# Mutating a nanobody against PTS glucose transporter subunit IIA

The target was PTS glucose transporter subunit IIA from *Ancrocorticia populi*.

Target sequence: MRNPPAREILNLGVFQSGEVMALTDKNNDPQAGEPANTIEVASPLAGKVIPLAEIPDGDFSSGGLGAGVGIDPTSRTVVAPDDGEVLLAFPTGHGVGLRLDSGVELLIHVGIDTINMQGKGFTIAVAQGERVSAGQTLITFDTQAIVGAGFSPITPITITNQAQFVGVEQAAAGEVAQGEGLLRVTPRA

Starting nanobody, numbered sequentially rather than by an antibody scheme: QVQLVESGGGLVQAGGSLRLSCAASGFIYRSDIMGWYRQAPGKEREFVAAIRLITDITYYADSVKGRFTISRDNAKNTVYLQMNSLKPEDTAVYYCAVLRGRLSKGERRRMYWGQGTQVTVSS

Folding the sequences together gives this model.
Amino acid sequence: MRNPPAREILNLGVFQSGEVMALTDKNNDPQAGEPANTIEVASPLAGKVIPLAEIPDGDFSSGGLGAGVGIDPTSRTVVAPDDGEVLLAFPTGHGVGLRLDSGVELLIHVGIDTINMQGKGFTIAVAQGERVSAGQTLITFDTQAIVGAGFSPITPITITNQAQFVGVEQAAAGEVAQGEGLLRVTPRA
Amino acid sequence: QVQLVESGGGLVQAGGSLRLSCAASGFIYRSDIMGWYRQAPGKEREFVAAIRLITDITYYADSVKGRFTISRDNAKNTVYLQMNSLKPEDTAVYYCAVLRGRLSKGERRRMYWGQGTQVTVSS
């Protein structure tokens, strides 16, 4: 898993001592519409959106693996949210990292501690370095096998290169369909 | 610390119904999953059904889909398993469980178990 450049987050002024938070003024303006240059990241699976802080994994919920959300899934497939390239395909099939053509690097991690299932219940359909198209199946997973083995199927979806952007916002609340807008990313001007 | 108390087990004829209850006490998180596992004599414990407390999303083993329904009391940490169209193959000790994720860095995943309630389905 790539270590995001935390120093660059601070230097890009999502951070600048209180003044970097001025770059989030648009995000804090309740009557402002979406900036014209935002990037929408579609949900790779269907389910109910879990705020990042509520993900039952302290490594994700602390934000240490990027800004994002969790999905409590109601579907059994993970699809590519947009055209891109596979940066990482976990050998056990429970996770994939993508670089989307928009420049967003996305980690999709099916379930919590599911590396310990040693691939049981997962089928990964892509390999590192492979090009993918929006809607292409990346992972098929068995939610009942995950819960049956004693693991949570909540699926973190995080932006691992968030330091290259000025902000990441949740674009969906409640339920989300596969392919529906999930995250909104504000690039640098 | 979590304590789980199952009730509602018993003897029923094939085709009948039972409703199991599980009351949880102690510290229960909204992110927890509560559910049911069962173990027949000489067999491994197997998953039956579960519900995520924060989302109410339900999970079912394929063998019980369409026959069993898990639900919960909105006000309490109690889950129910409505078991319809019971078959002799459903005979087992049914265990309530709470599945807890790693809630903070350094914590580990945990499973909490009840003592079980016997369900016997006679042909």

All structures and changes in binding described here were predicted by computation, and none was measured.

## Trial 1: I57S, G101Q and K105R

Together, I57S, G101Q and K105R were predicted to be severely damaging relative to the starting nanobody, the initial template. In CDR2, Ile57 had packed against target Lys48, Asp72 and Thr74, while CDR3 residues Gly101 and Lys105 had only grazed the target. The variant had no reliable binding pose, so its contacts offered no explanation.

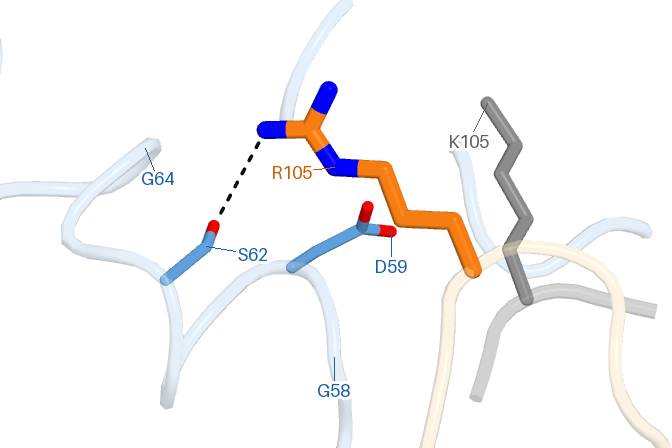
K105R near target Gly58, Asp59, Ser62 and Gly64, with the old side chain gray, the new one orange and target residues blue. The close-ups each come from a single predicted structure, whose polar contacts are dashed; only those that persist from model to model count as bonds in the text.

## Trial 2: G101Q

On its own, G101Q was computed to be strongly unfavorable, again without a dependable pose. Gly101 had lain just within reach of target Pro56. Glutamine adds bulk and restricts the backbone, which this template may have been unable to accommodate.

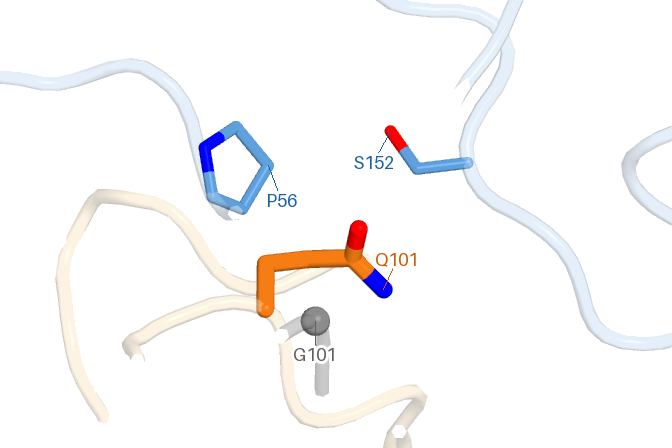
G101Q laid onto the template's pose, beside target Pro56 and Ser152.

## Trial 3: T55G, L99Y and L103P

The combination of T55G, L99Y and L103P was predicted to be highly damaging. Thr55 in CDR2 had hydrogen-bonded to target Lys48 and Asp72, Leu99 had rested on target Gly150 and Phe151, and Leu103 had brushed target Gly58. Losing the threonine hydroxyl or stiffening CDR3 with proline could have hurt, but no trustworthy pose emerged.

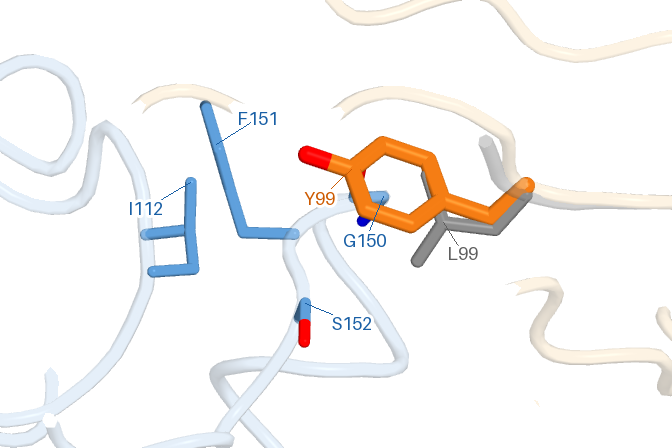
L99Y laid onto the template's pose, near target Ile112, Gly150, Phe151 and Ser152.

## Trial 4: R52L

R52L, in CDR2, was computed to be strongly favorable, and the variant became the template. Arg52 had formed a salt bridge with target Asp72, hydrogen-bonded to target Ser152 and packed on target Ile154. Leucine gave up both polar bonds and packed against Asp72 and Ile154. Nearby, the binder's Ile33 gained contact with target Ser152, although its Tyr37 stopped packing on target Gly148.

Burying a charge means stripping away its water, a cost that a salt bridge does not always repay. A compact nonpolar side chain probably suited this partly hydrophobic spot better.

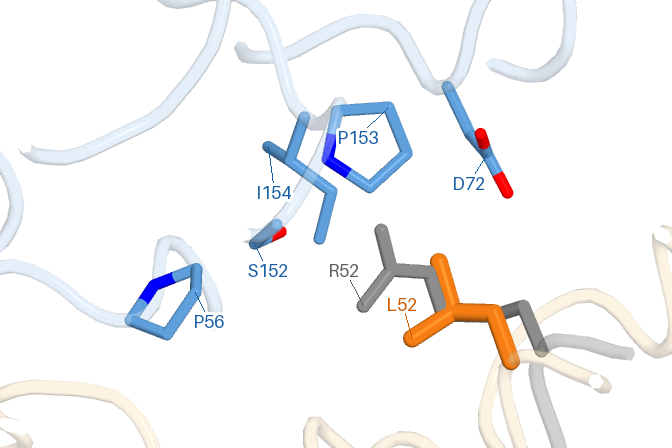
R52L among target Pro56, Asp72, Ser152, Pro153 and Ile154.

## Trial 5: T55K, L103F and R109S

T55K, L103F and R109S were jointly predicted to be very damaging. Thr55 had bonded to target Lys48 and Asp72, Leu103 had packed on target Pro56, and Arg109 in CDR3 had engaged target Gly150 and Phe151. A lysine beside target Lys48 might be repelled, though without a credible pose this remained conjecture.

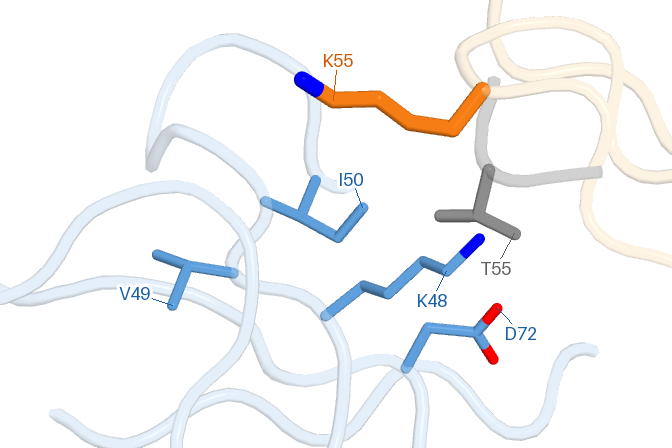
T55K near target Lys48, Val49, Ile50 and Asp72.

## Trial 6: R30K, I54F and G101E

The set R30K, I54F and G101E was computed to be highly unfavorable. Arg30 in CDR1 had paired with target Glu54, the binder's Ile54 had packed on target Ile50 and Glu54, and Gly101 had skimmed target Pro56. The complex could not be modelled reliably, leaving the cause unresolved.

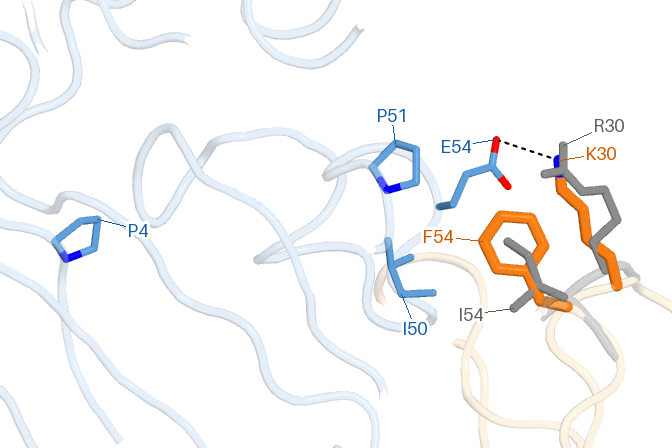
I54F and R30K with target Pro4, Ile50, Pro51 and Glu54.

## Trial 7: R30L and L99F

Pairing R30L with L99F was predicted to be damaging. Leu30 lost arginine's salt bridge to target Glu54 and its packing on target Pro4, and only brushed target Glu8. Phe99 kept target Gly150 but lost Phe151. Either loss could have outweighed a new hydrogen bond from the binder's Tyr37 to the backbone of target Gly148.

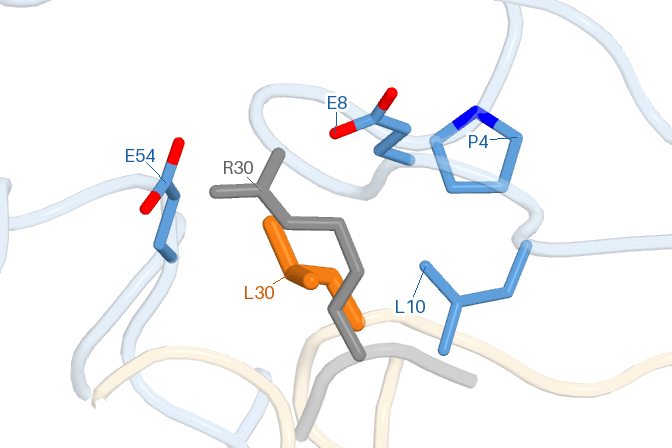
R30L with target Pro4, Glu8, Leu10 and Glu54.

## Trial 8: K105R

K105R alone was predicted to be tolerated, with no real gain, and was not kept. Lys105 had packed on target Gly58. Arginine did too, adding contact with target Ser62 and a salt bridge to target Asp59. Water may have competed too well for these charges to yield a benefit.

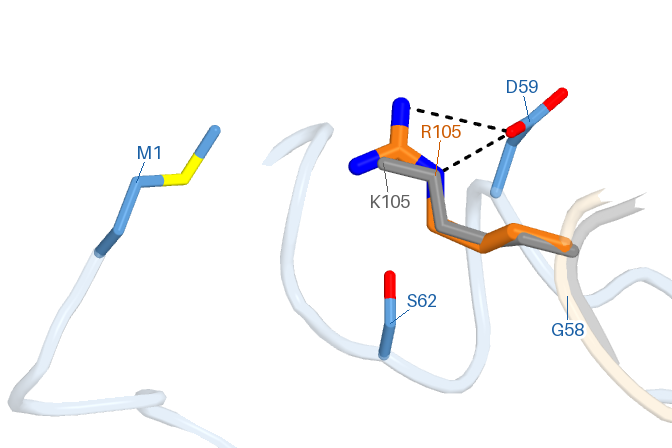
K105R beside target Met1, Gly58, Asp59 and Ser62.

## Trial 9: L99N, G101Q and K105R

Combined, L99N, G101Q and K105R were computed to be favorable, and all three entered the template. Asn99 kept leucine's contact with target Gly150 but released Phe151. Where glycine had made little contact, Gln101 packed on target Pro56 and Ser152 and hydrogen-bonded to the backbone of target Gly150 and Ser152. Arg105 traded packing on target Gly58 for a salt bridge with Asp59. In the framework, Tyr37 moved its hydrogen bond from target Val147 to Gly148.

An amide is well suited to exposed backbone, yet G101Q had been strongly unfavorable in trial 2. The smaller Leu52, the new Asn99 or both may have made room for it, though no single mutation could be credited.

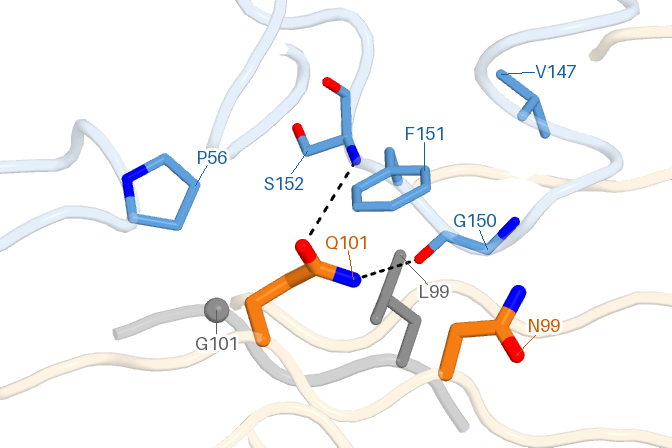
G101Q and L99N against target Pro56, Val147, Gly150, Phe151 and Ser152.

## Trial 10: I33V, L52T and R109W

Introducing I33V, L52T and R109W was predicted to be severely damaging. Ile33, Leu52 and Arg109 had all contacted the target loop running from Gly150 to Ile154. Shortening two side chains and making the third aromatic may have spoiled that fit, but there was no reliable pose to confirm it.

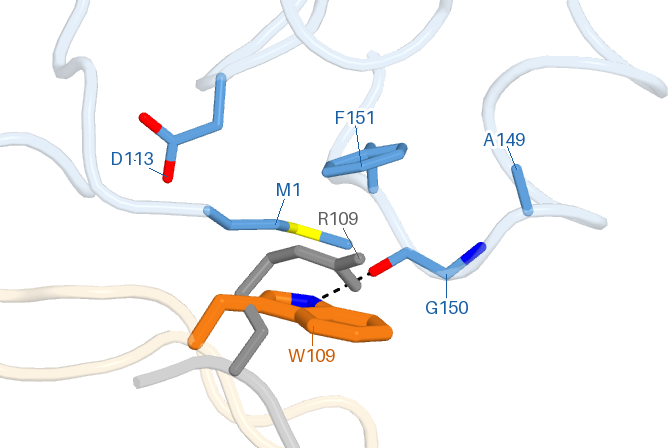
R109W near target Met1, Asp113, Ala149, Gly150 and Phe151.

## Trial 11: L52F

The single mutation L52F was computed to be strongly unfavorable. Leu52 had nestled against target Pro153 and Ile154, whereas phenylalanine yielded no convincing pose. Hydrophobicity alone seemed insufficient here, and the rigid ring was probably too large.

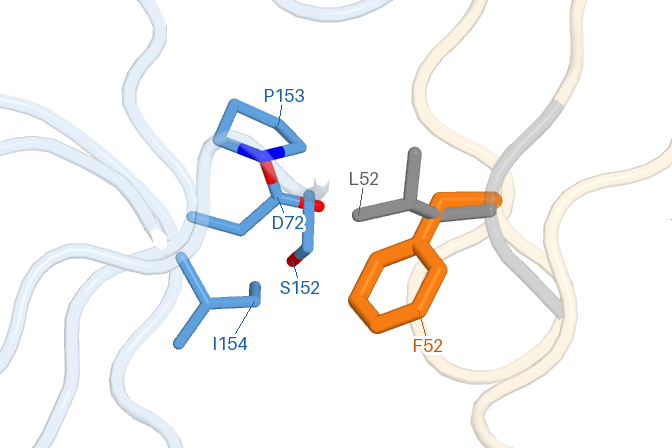
L52F beside target Asp72, Ser152, Pro153 and Ile154.

## Trial 12: Y59I, N99H and R109V

Y59I, N99H and R109V together were predicted to be damaging. Tyr59 in CDR2 had hydrogen-bonded to target Asp72 and the Pro73 backbone while packing on Thr143, Val147 and Pro153. Isoleucine kept some packing but neither bond. His99 added contact with target Val147, Val109 lost arginine's hold on target Gly150 and Phe151, and the binder's Arg102 lost its salt bridge to target Asp113. The missing polar bonds were a plausible cause.

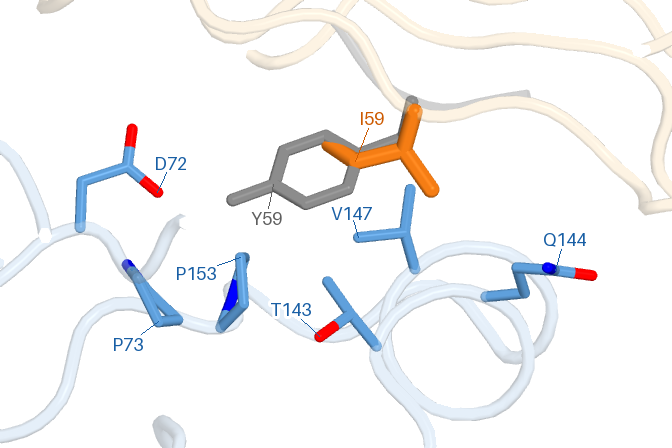
Y59I with target Asp72, Pro73, Thr143, Gln144, Val147 and Pro153.

## Trial 13: Y59Q, L103Y and R109Y

The trio Y59Q, L103Y and R109Y was computed to be highly unfavorable. Gln59 packed on target Thr143 and Val147 but, despite being polar, made neither of tyrosine's hydrogen bonds. Tyr109 left target Gly150 and Phe151 for Arg2. Tyr103 gained packing on target Glu54 and Ile55 and a bond to the Ala53 backbone, apparently too little to compensate.

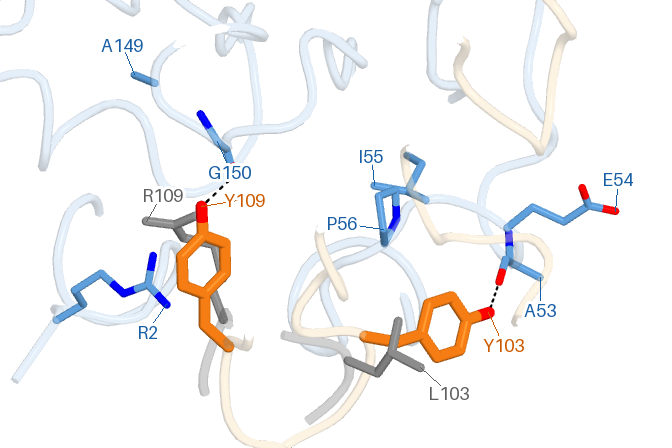
L103Y and R109Y with target Arg2, Ala53, Glu54, Ile55, Pro56, Ala149 and Gly150.

## Trial 14: Y59N and R109I

Y59N with R109I was predicted to be very damaging, and no pose could be trusted. Asparagine was probably too short to reach target Asp72 as Tyr59 had, and isoleucine's side chain could not hydrogen-bond to target Gly150. The two effects could not be separated.

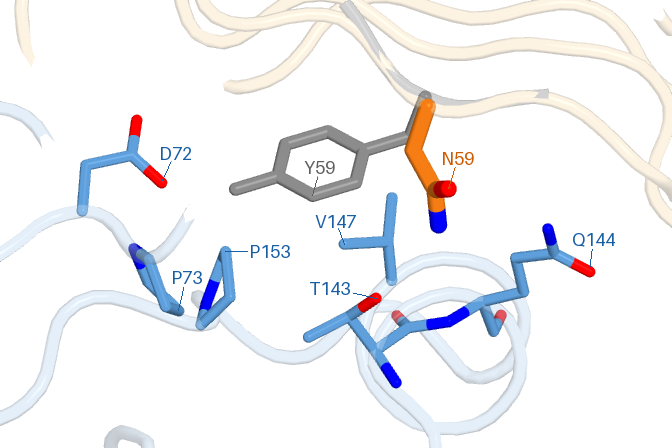
Y59N laid onto the template's pose, near target Asp72, Pro73, Thr143, Gln144, Val147 and Pro153.

## Trial 15: I54L, N99H and L103K

The mutations I54L, N99H and L103K were computed to be unfavorable as a group. Leu54 touched the target as lightly as isoleucine had, and His99 stayed on target Gly150. Lys103 kept the backbone bond to target Gly58 but lost leucine's packing on target Pro56, the likeliest visible cost.

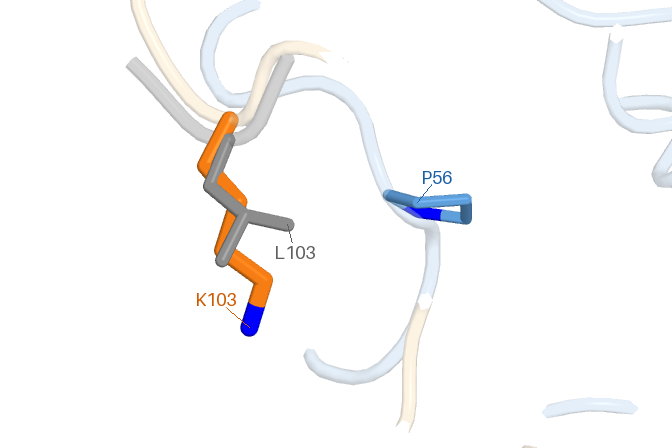
L103K beside target Pro56.

## Trial 16: R30D, N99H and R102N

Making R30D, N99H and R102N was predicted to be highly damaging. Asp30 lost arginine's slight contact with target Glu54, while His99 remained on target Gly150. Arg102 had formed salt bridges with target Asp57 and Asp113, which the short, neutral asparagine hardly reached. Removing positive charge opposite these acids probably contributed, as may the binder's lost contacts from Gln101 to target Ser152 and from Leu103 to target Gly58.

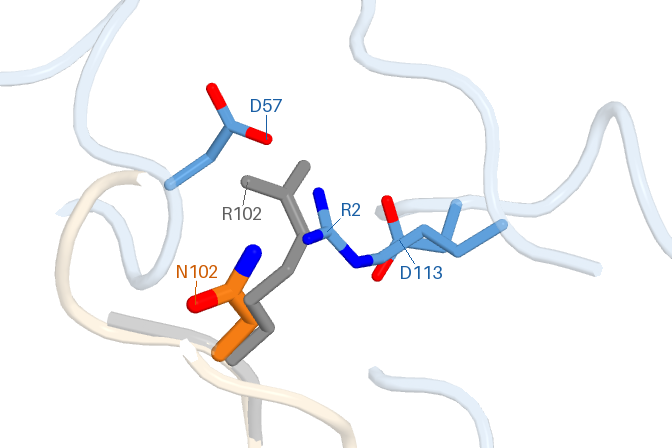
R102N with target Arg2, Asp57 and Asp113.

## Trial 17: I57S and M111T

I57S and M111T were predicted to be advantageous, and both joined the template. Ile57 had merely packed against target Asp72, whereas serine hydrogen-bonded to it, although the binder's Tyr59 lost its bond to target Pro73. A hydroxyl is a natural partner for a carboxylate, which may explain the gain. Position 111 in CDR3 made no steady target contact with either residue, but an indirect effect remained possible.

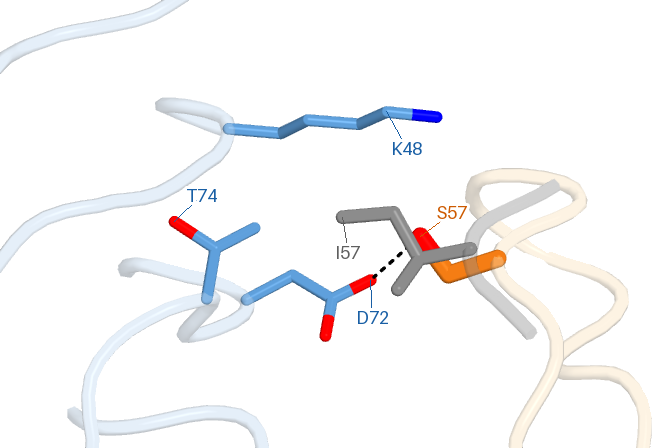
I57S near target Lys48, Asp72 and Thr74.

## Trial 18: I33L

I33L, in CDR1, was predicted to be tolerated but neutral, so the template stayed unchanged. Isoleucine had packed on target Ser152, and leucine packed on target Val147 and Gly150 instead, apparently an even exchange.

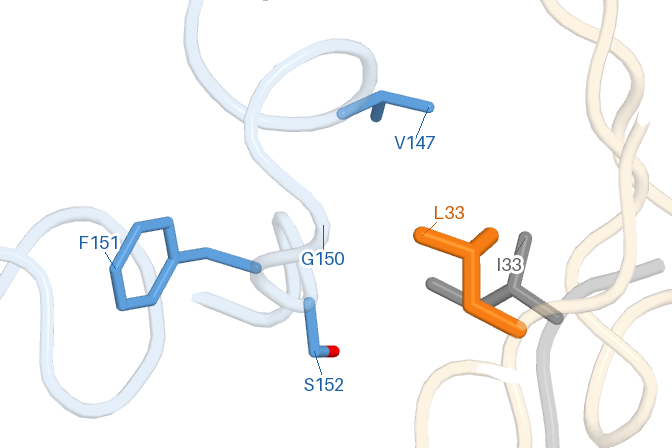
I33L with target Val147, Gly150, Phe151 and Ser152.

## The final design

The best design came from trial 17 and carried R52L, I57S, L99N, G101Q, K105R and M111T. Its interface was modelled with confidence, and its predicted binding was far better than the starting nanobody's.

Final sequence: QVQLVESGGGLVQAGGSLRLSCAASGFIYRSDIMGWYRQAPGKEREFVAAILLITDSTYYADSVKGRFTISRDNAKNTVYLQMNSLKPEDTAVYYCAVNRQRLSRGERRRTYWGQGTQVTVSS

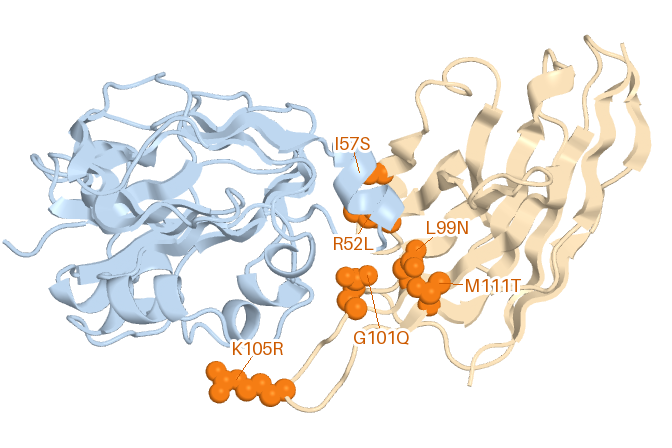
The final complex, with the target pale blue, the binder pale orange and the mutated side chains as orange spheres.

## What the predictions favored for this target

In CDR2, the predictions favored a medium-sized aliphatic residue, Leu52, against target Pro153 and Ile154, with arginine and phenylalanine both much poorer. Target Asp72 was best met by the hydroxyls of Thr55, Ser57 and Tyr59. Tyr59 also joined framework Tyr37 and Phe47 in covering the target helix around Val147 and Gly148.

In CDR3, the preferred design placed the amides Asn99 and Gln101 along the target's Gly150 loop, and the nonpolar Leu103 on target Pro56. Arg109 held target Gly150 and Phe151, while Arg102 faced target Asp113 and, in CDR1, Arg30 faced target Glu54. Positions 33 and 105 each accepted a conservative swap.

The predictions argued against adding Gln101 without its accompanying mutations, and against replacing Arg30, Thr55, Tyr59, Arg102, Leu103 or Arg109. Those six were only ever changed in combinations, so their individual importance remained an inference.